The target is a bacterial carrier domain-containing protein, possibly represented here by just one of its domains. The site is largely helical, with a nonpolar surface flanked by acidic side chains and loops. The binder is a nanobody.

Target sequence: MTKQDFIEKLEQLTEAESGTFTEKTVLGETARWDSLIIVGFMAMVDESMGFAPSPKDIAKCKTIGDLLTIVSSGIKG

Starting nanobody: QVQLVESGGGLVQAGDSLRLSCAASGLTDSIKFMGWFRQAPGREREFVASIMLSSGSSYGTDSVKGRFAISRDNAKNTMYLQMNSLKPEDTAVYYCAANGFGGGRLGPPYWGQGTQVTVSS

This is the structural model for those sequences.
Amino acid sequence: MTKQDFIEKLEQLTEAESGTFTEKTVLGETARWDSLIIVGFMAMVDESMGFAPSPKDIAKCKTIGDLLTIVSSGIKG
Amino acid sequence: QVQLVESGGGLVQAGDSLRLSCAASGLTDSIKFMGWFRQAPGREREFVASIMLSSGSSYGTDSVKGRFAISRDNAKNTMYLQMNSLKPEDTAVYYCAANGFGGGRLGPPYWGQGTQVTVSS
């Protein structure tokens, strides 16, 4: 999937307005980031890329850019 | 129709172990993860642990880290919660949940009826 596809899926998952997220968007401030959303994110990556990022790696992420880094093997360009 | 049936709850002493089971039937392709929640008297229902149905990857809340382990028997559509080193604070009704996506967003979870776990000092 592309970087743009990933960001759009995060907007959908968190019920955010389309086009409002960037790599600098802060998890738990601008983007809803509770434990159910986190599990939903793991499920989204698992479905899209065939692997789930570890909860430990997810816990270190502060921005959407950080999430892109831990799933970078599944991102095109 | 999605049905979730919990079992394995009971009365135990602090320091004991229990294994909870959640038998699932009627899971659709849209269901992507299962998990455990708990509700103590006078408190809100809280997340405990979850497991991804495709990969088997799991996630647990900080208060149970190192003590509880979630697992799944793929052939039986059964999820387990192994609870070790139980504390009185773990006393609650434990609910099995299943959840997935509709239109790119999380749908409402499906819930089981709950199983009581009581840990006495």

Residues are numbered sequentially along each chain, not by an antibody convention. Every structure and binding effect described here is predicted by computation, not measured.

At the start, the binder's Phe33, Phe47, Met52, Phe101 and Leu106 cover the target's helical surface from Leu36 to Met44. Around them, the binder's Lys32 pairs with target Glu47, its Ser54 and Ser55 hydrogen-bond to target Asp46, and its Tyr59 rests on target Pro55. Each step makes one or more replacements in the binder and is compared with the baseline, the best design up to that point.

## Step 1: Position 52

Replacing Met52 with Leu, in CDR2, improves predicted binding. Methionine lies against the target's Met42 and Ala43; leucine keeps these partners and also touches Asp46, although the binder's Ser55 loses its hydrogen bond to that aspartate. A branched, less flexible side chain may fit this nonpolar patch more snugly. Leu52 joins the baseline.

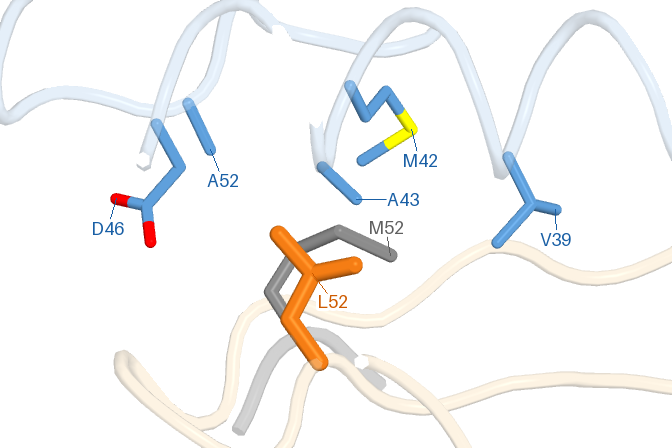
Met52 to Leu, with the old side chain in gray, the new one in orange, and target residues including Met42, Ala43 and Asp46 in blue. Each close-up shows one of several predicted models, with close polar atoms joined by dashes; the text goes by what most predictions agree on, which may be fewer bonds.

## Step 2: Position 101

Changing Phe101 to Leu, in CDR3, makes predicted binding stronger. The ring touches the target's Leu13, Gly40, Ala43 and Met44, whereas leucine retains only Ala43 and Met44. However, the binder's Gly104 gains a backbone-to-backbone hydrogen bond with target Leu13, suggesting that the smaller side chain lets the loop settle against the target. Leu101 is kept.

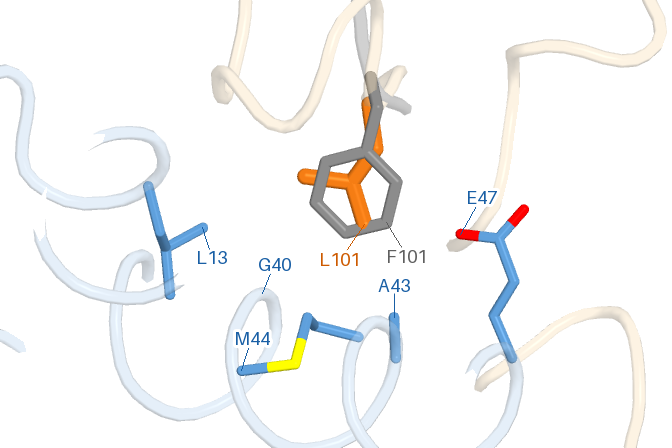
Phe101 to Leu, near target Leu13, Gly40, Ala43 and Met44.

## Step 3: Position 54

With Ser54 to Lys, in CDR2, predicted binding is essentially unchanged. Serine hydrogen-bonds to the target's Asp46. Lysine lies along that residue and bonds to its backbone, but forms no salt bridge, so it may simply trade one modest interaction for another. The baseline keeps serine.

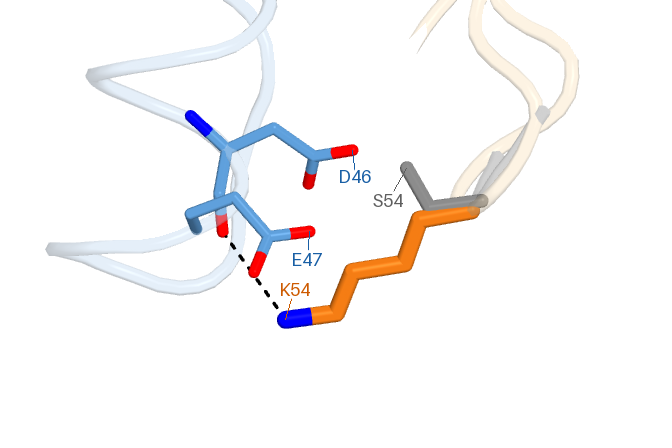
Ser54 to Lys, beside target Asp46 and Glu47.

## Step 4: Position 104

Gly104 to Asp, in CDR3, leaves predicted binding about the same. The backbone hydrogen bond to target Leu13 survives, and the new side chain touches the target's Gln12 and forms a salt bridge with its Lys9. An ion pair at the rim may barely repay the cost of displacing water from the charges. Glycine stays.

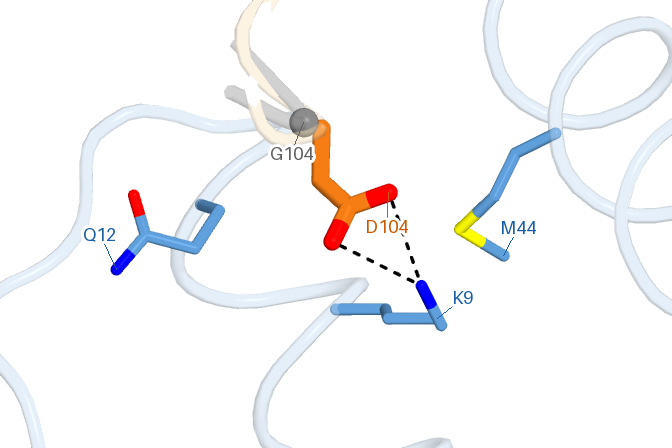
Gly104 to Asp, with target Lys9, Gln12 and Met44.

## Step 5: Position 59

Predicted binding is greatly reduced by Tyr59 to Val, in CDR2. Tyrosine spans the target's Ser35, Ile38, Val39 and Pro55, while valine reaches only Val39 and Pro55. The binder's framework residue Phe47 also loses contact with target Val39. This broad patch appears to need more coverage than valine offers, and tyrosine is retained.

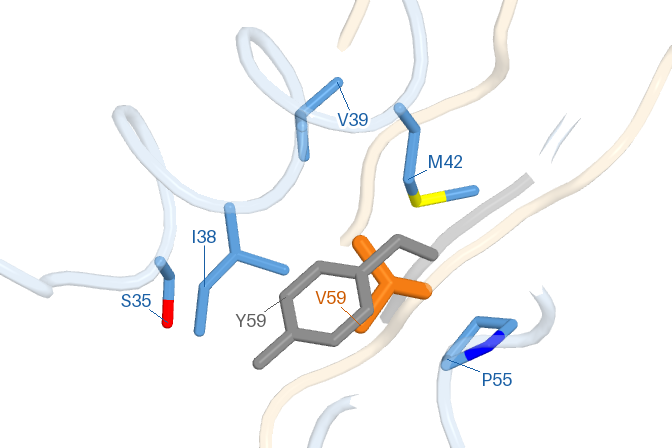
Tyr59 to Val, facing target Ser35, Ile38, Val39, Met42 and Pro55.

## Step 6: Position 54

Ser54 to Arg improves predicted binding. In place of serine's hydrogen bond, arginine rests against the target's Asp46, bonds to its backbone and forms a salt bridge with it. The binder's Tyr59 also gains contact with target Met42. The salt bridge, which lysine did not make, is a plausible source of the gain: arginine's flat guanidinium group is well suited to a carboxylate. Arg54 enters the baseline.

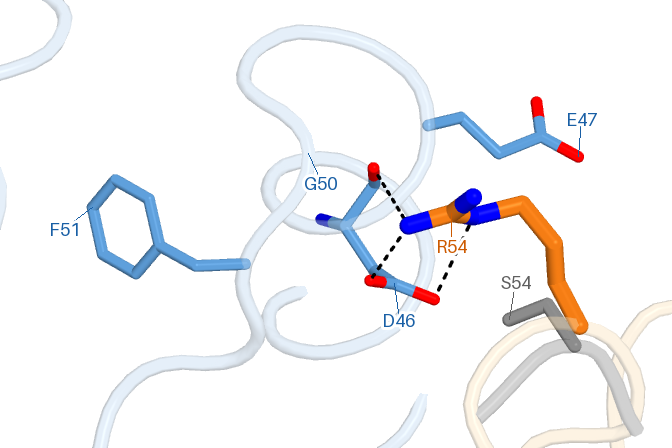
Ser54 to Arg, with target Asp46, Glu47, Gly50 and Phe51.

## Step 7: Position 99

After Asn99 to Val, in CDR3, predicted binding is effectively unchanged. Either side chain only grazes the target's Leu36, so its polarity probably matters little. Elsewhere, the binder's Leu106 gains contact with target Leu13 while its Phe33 loses target Gly40. The replacement is not adopted at this step.

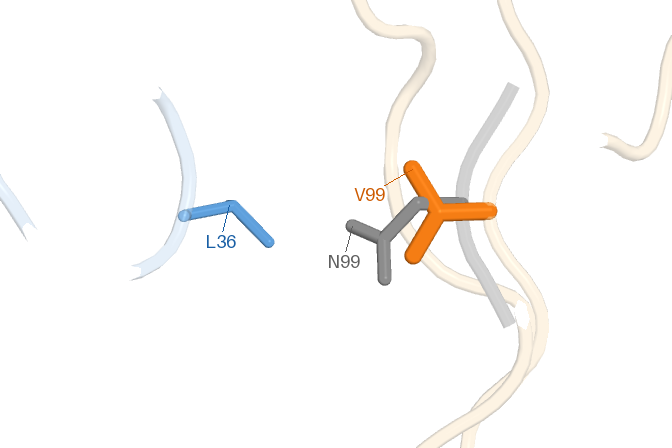
Asn99 to Val, near target Leu36.

## Step 8: Position 55

Ser55 to Asp, in CDR2, weakens predicted binding. In this baseline serine again hydrogen-bonds to the target's Asp46, and aspartate puts a like charge beside it instead. Repulsion probably contributes, and gains elsewhere, including a hydrogen bond from the binder's Arg54 to the backbone of target Gly50, do not compensate. Serine remains.

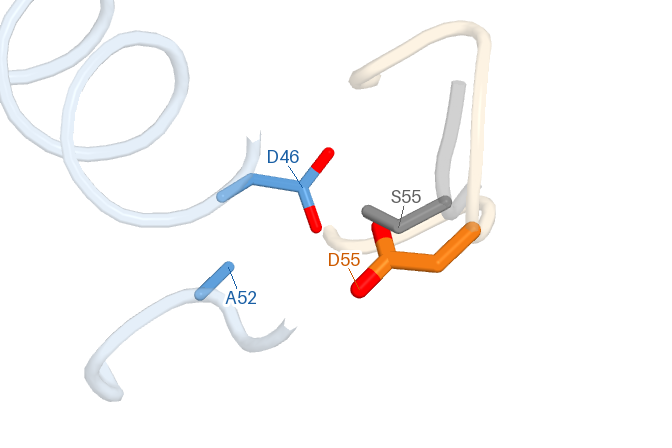
Ser55 to Asp, beside target Asp46 and Ala52.

## Step 9: Position 54

When Arg54 becomes Tyr, predicted binding is much weaker. The ring lies against the target's Asp46 and Glu47, but arginine's salt bridge and backbone hydrogen bond are gone. The binder's Tyr59 also loses target Ser35 and Ile38, although its Pro109 gains target Leu36. Aromatic bulk seems a poor substitute for polar bonding at this acidic edge, so arginine stays.

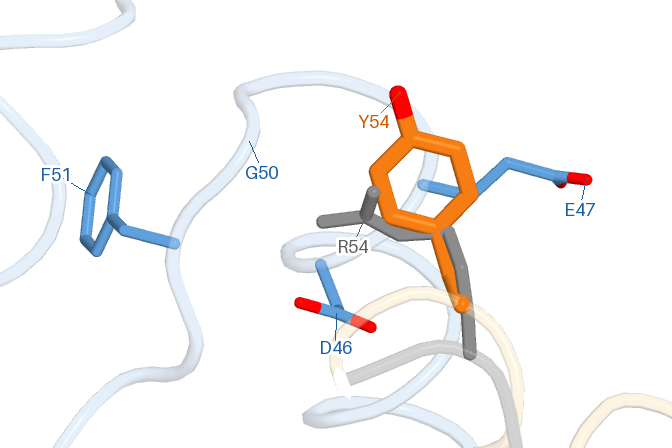
Arg54 to Tyr, with target Asp46, Glu47, Gly50 and Phe51.

## Step 10: Positions 33, 52, 55 and 59

Together, Phe33 to Trp, Leu52 to Lys, Ser55 to Asn and Tyr59 to Leu greatly reduce predicted binding. The original residues, in CDR1 and CDR2, engage much of the target's surface from Ser35 to Asp46, as well as Pro55. The variant cannot be placed reliably on the target, so its contacts are unknown. Lysine's charge may be unwelcome beside target Met42 and Ala43, but no single replacement can be blamed. None is kept.

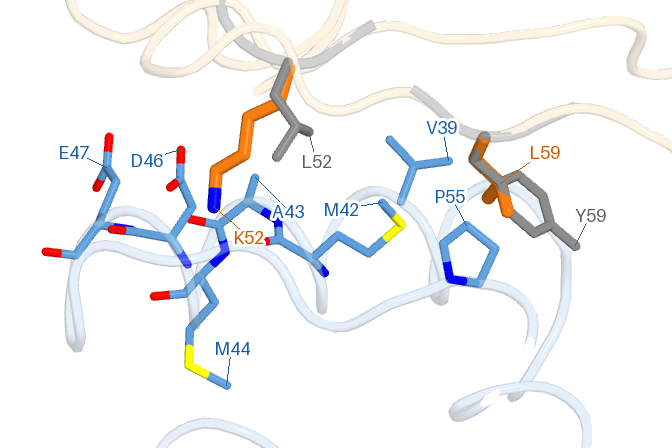
Tyr59 to Leu and Leu52 to Lys, with the variant laid onto the earlier design's pose near target Val39, Met42, Ala43, Asp46 and Pro55.

## Step 11: Position 101

Leu101 to Ser leaves predicted binding far weaker. Leucine sits against the target's Ala43, whereas serine makes no persistent contact. Read alongside step 2, this suggests that the position needs nonpolar bulk of moderate size: phenylalanine may be more than fits comfortably, and serine too small and polar. The baseline retains leucine.

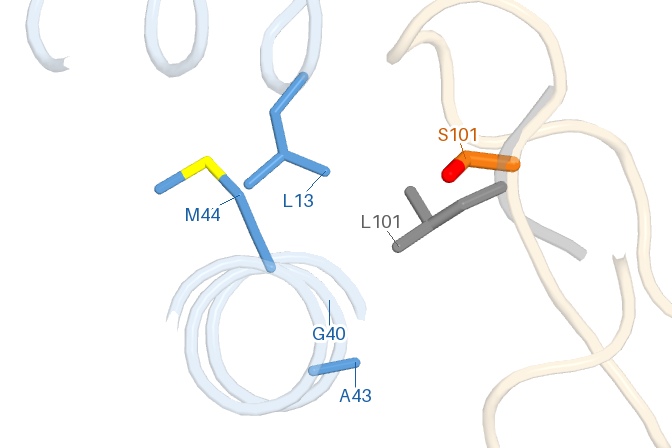
Leu101 to Ser, facing target Leu13, Gly40, Ala43 and Met44.

## Step 12: Position 33

With Phe33 to Glu, in CDR1, predicted binding is sharply reduced. The ring covers the target's Leu36, Val39 and Gly40; glutamate touches only Val39 and brings a charge to a nonpolar surface, which is probably costly. The binder's Tyr59 loses target Met42, and new contacts between its Arg54 and target Gly50 do not make up the difference. Phe33 stays.

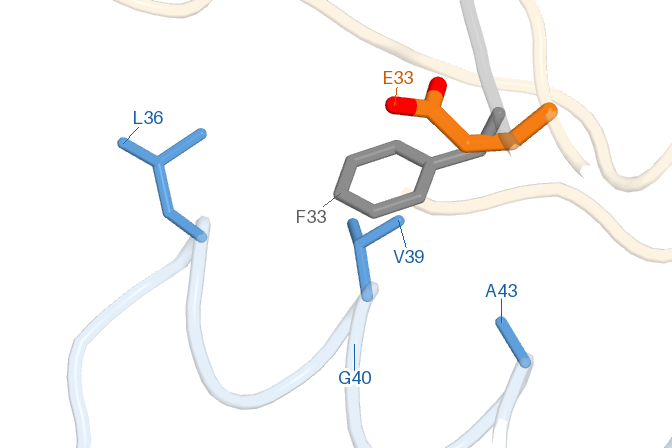
Phe33 to Glu, over target Leu36, Val39, Gly40 and Ala43.

## Step 13: Position 52

Leu52 to Gly makes predicted binding much weaker. Without a side chain, the position gives up the target's Met42, Ala43 and Asp46, and the binder's Phe33 loses target Leu36. Glycine probably leaves a gap in the interface and may also loosen CDR2. Leucine is retained.

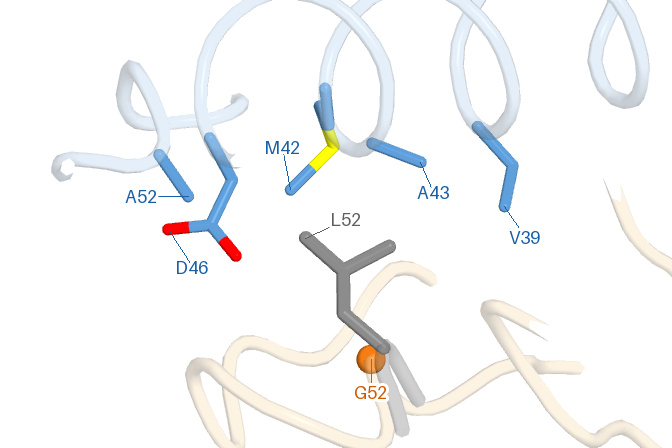
Leu52 to Gly, near target Val39, Met42, Ala43 and Asp46.

## Step 14: Positions 29, 58, 99 and 102

The combination of Asp29 to Ser, Ser58 to Thr, Asn99 to Val and Gly102 to Val improves predicted binding. Positions 29 (CDR1) and 102 (CDR3) make no lasting target contact before or after. Position 58 (CDR2) still just brushes the target's Met42 and Pro55, and position 99 loses its faint contact with target Leu36.

Elsewhere, the binder's Leu106 gains target Leu13, its Phe33 loses target Gly40, and its Arg105 loses a salt bridge with target Glu15. These contacts do not explain the improvement. Val99 alone made little difference, and the other replacements are untested singly, so the credit belongs to the set. All are carried forward.

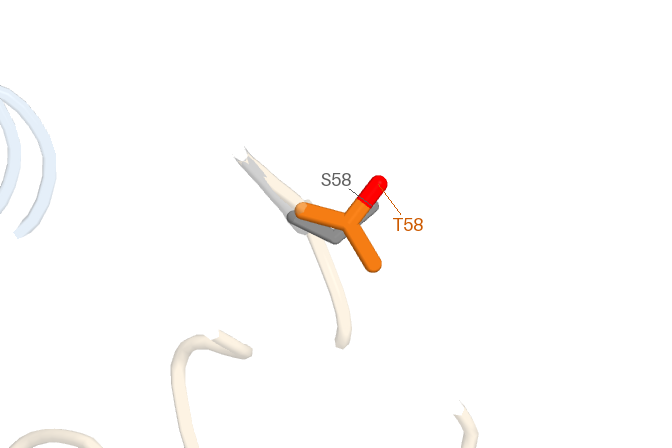
Ser58 to Thr, with no target residue close enough to be drawn.

## Step 15: Position 55

Predicted binding is reduced by Ser55 to Asn. In the current baseline serine only skims the target's Asp46 and Ala52. Asparagine hydrogen-bonds to Asp46, but the binder's Leu52 loses contact with that residue. Since asparagine is neutral, charge cannot be the only constraint here; a larger side chain may disturb its neighbors. Serine stays.

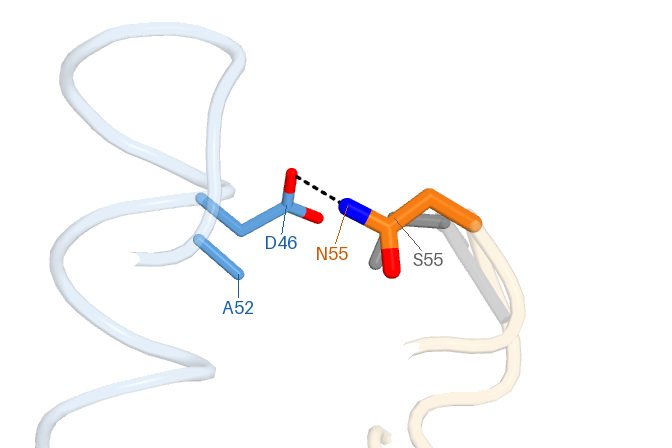
Ser55 to Asn, beside target Asp46 and Ala52.

## Step 16: Position 55

Ser55 to Tyr greatly weakens predicted binding. Tyrosine presses against the target's Asp46, which serine hardly touches, and the binder's Leu52 and Arg54 both cease to pack against it. Crowding would fit all the replacements at this position, with the largest faring worst. The baseline keeps Ser55.

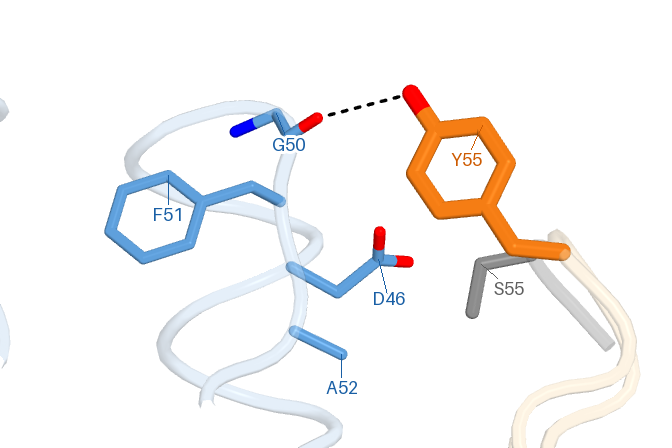
Ser55 to Tyr, with target Asp46, Gly50, Phe51 and Ala52.

## Step 17: Position 54

With Arg54 to Asn, predicted binding is weaker. Arginine lies along the target's Asp46, forms a salt bridge with it and hydrogen-bonds to the backbone of target Gly50. Asparagine offers only a hydrogen bond to Asp46, much as the original serine did, and apparently lacks the necessary reach and charge. Arginine is retained.

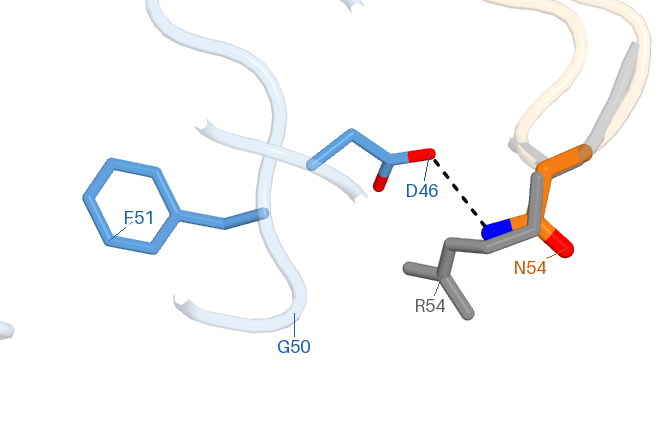
Arg54 to Asn, with target Asp46, Gly50 and Phe51.

## The resulting design

The best design overall is that of step 14, which carries Ser29, Leu52, Arg54, Thr58, Val99, Leu101 and Val102. Its predicted binding is much stronger than that of the starting nanobody, and its interface is modelled with confidence.

Final nanobody: QVQLVESGGGLVQAGDSLRLSCAASGLTSSIKFMGWFRQAPGREREFVASILLRSGSTYGTDSVKGRFAISRDNAKNTMYLQMNSLKPEDTAVYYCAAVGLVGGRLGPPYWGQGTQVTVSS

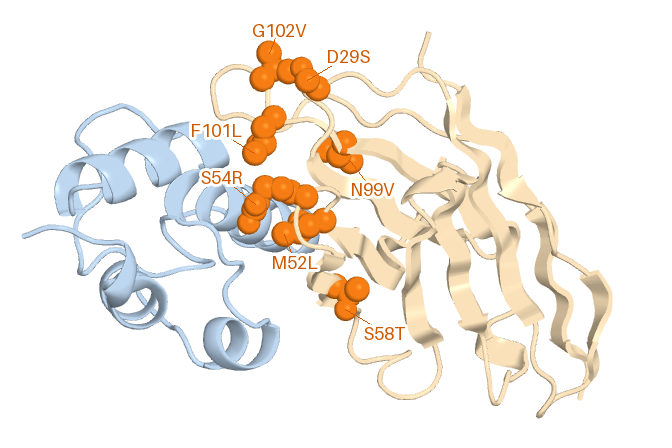
The whole final complex, with the target in pale blue, the binder in pale orange and the side chains that differ from the start as orange spheres.

## What the target asks of a binder

The predictions favor close nonpolar coverage of the target's helical surface. This means an aromatic Phe33 over target Leu36 and Val39, a broad Tyr59 reaching from target Ser35 to Pro55, and leucines at binder positions 52 and 101, against target Met42, Ala43 and Met44. The binder's Phe47, Ser50 and Leu106 extend this coverage, and its Lys32 pairs with target Glu47, though none of these was varied.

At the edges, the predictions favor arginine at binder position 54, paired with target Asp46, a small serine beside it at 55, and a CDR3 backbone that can hydrogen-bond to target Leu13. They disfavor small side chains at binder positions 52, 59 and 101, an acidic one at 33, tyrosine or asparagine in place of Arg54, and added bulk or negative charge at 55. A new polar contact is not enough in itself, especially when it costs a neighbor its packing.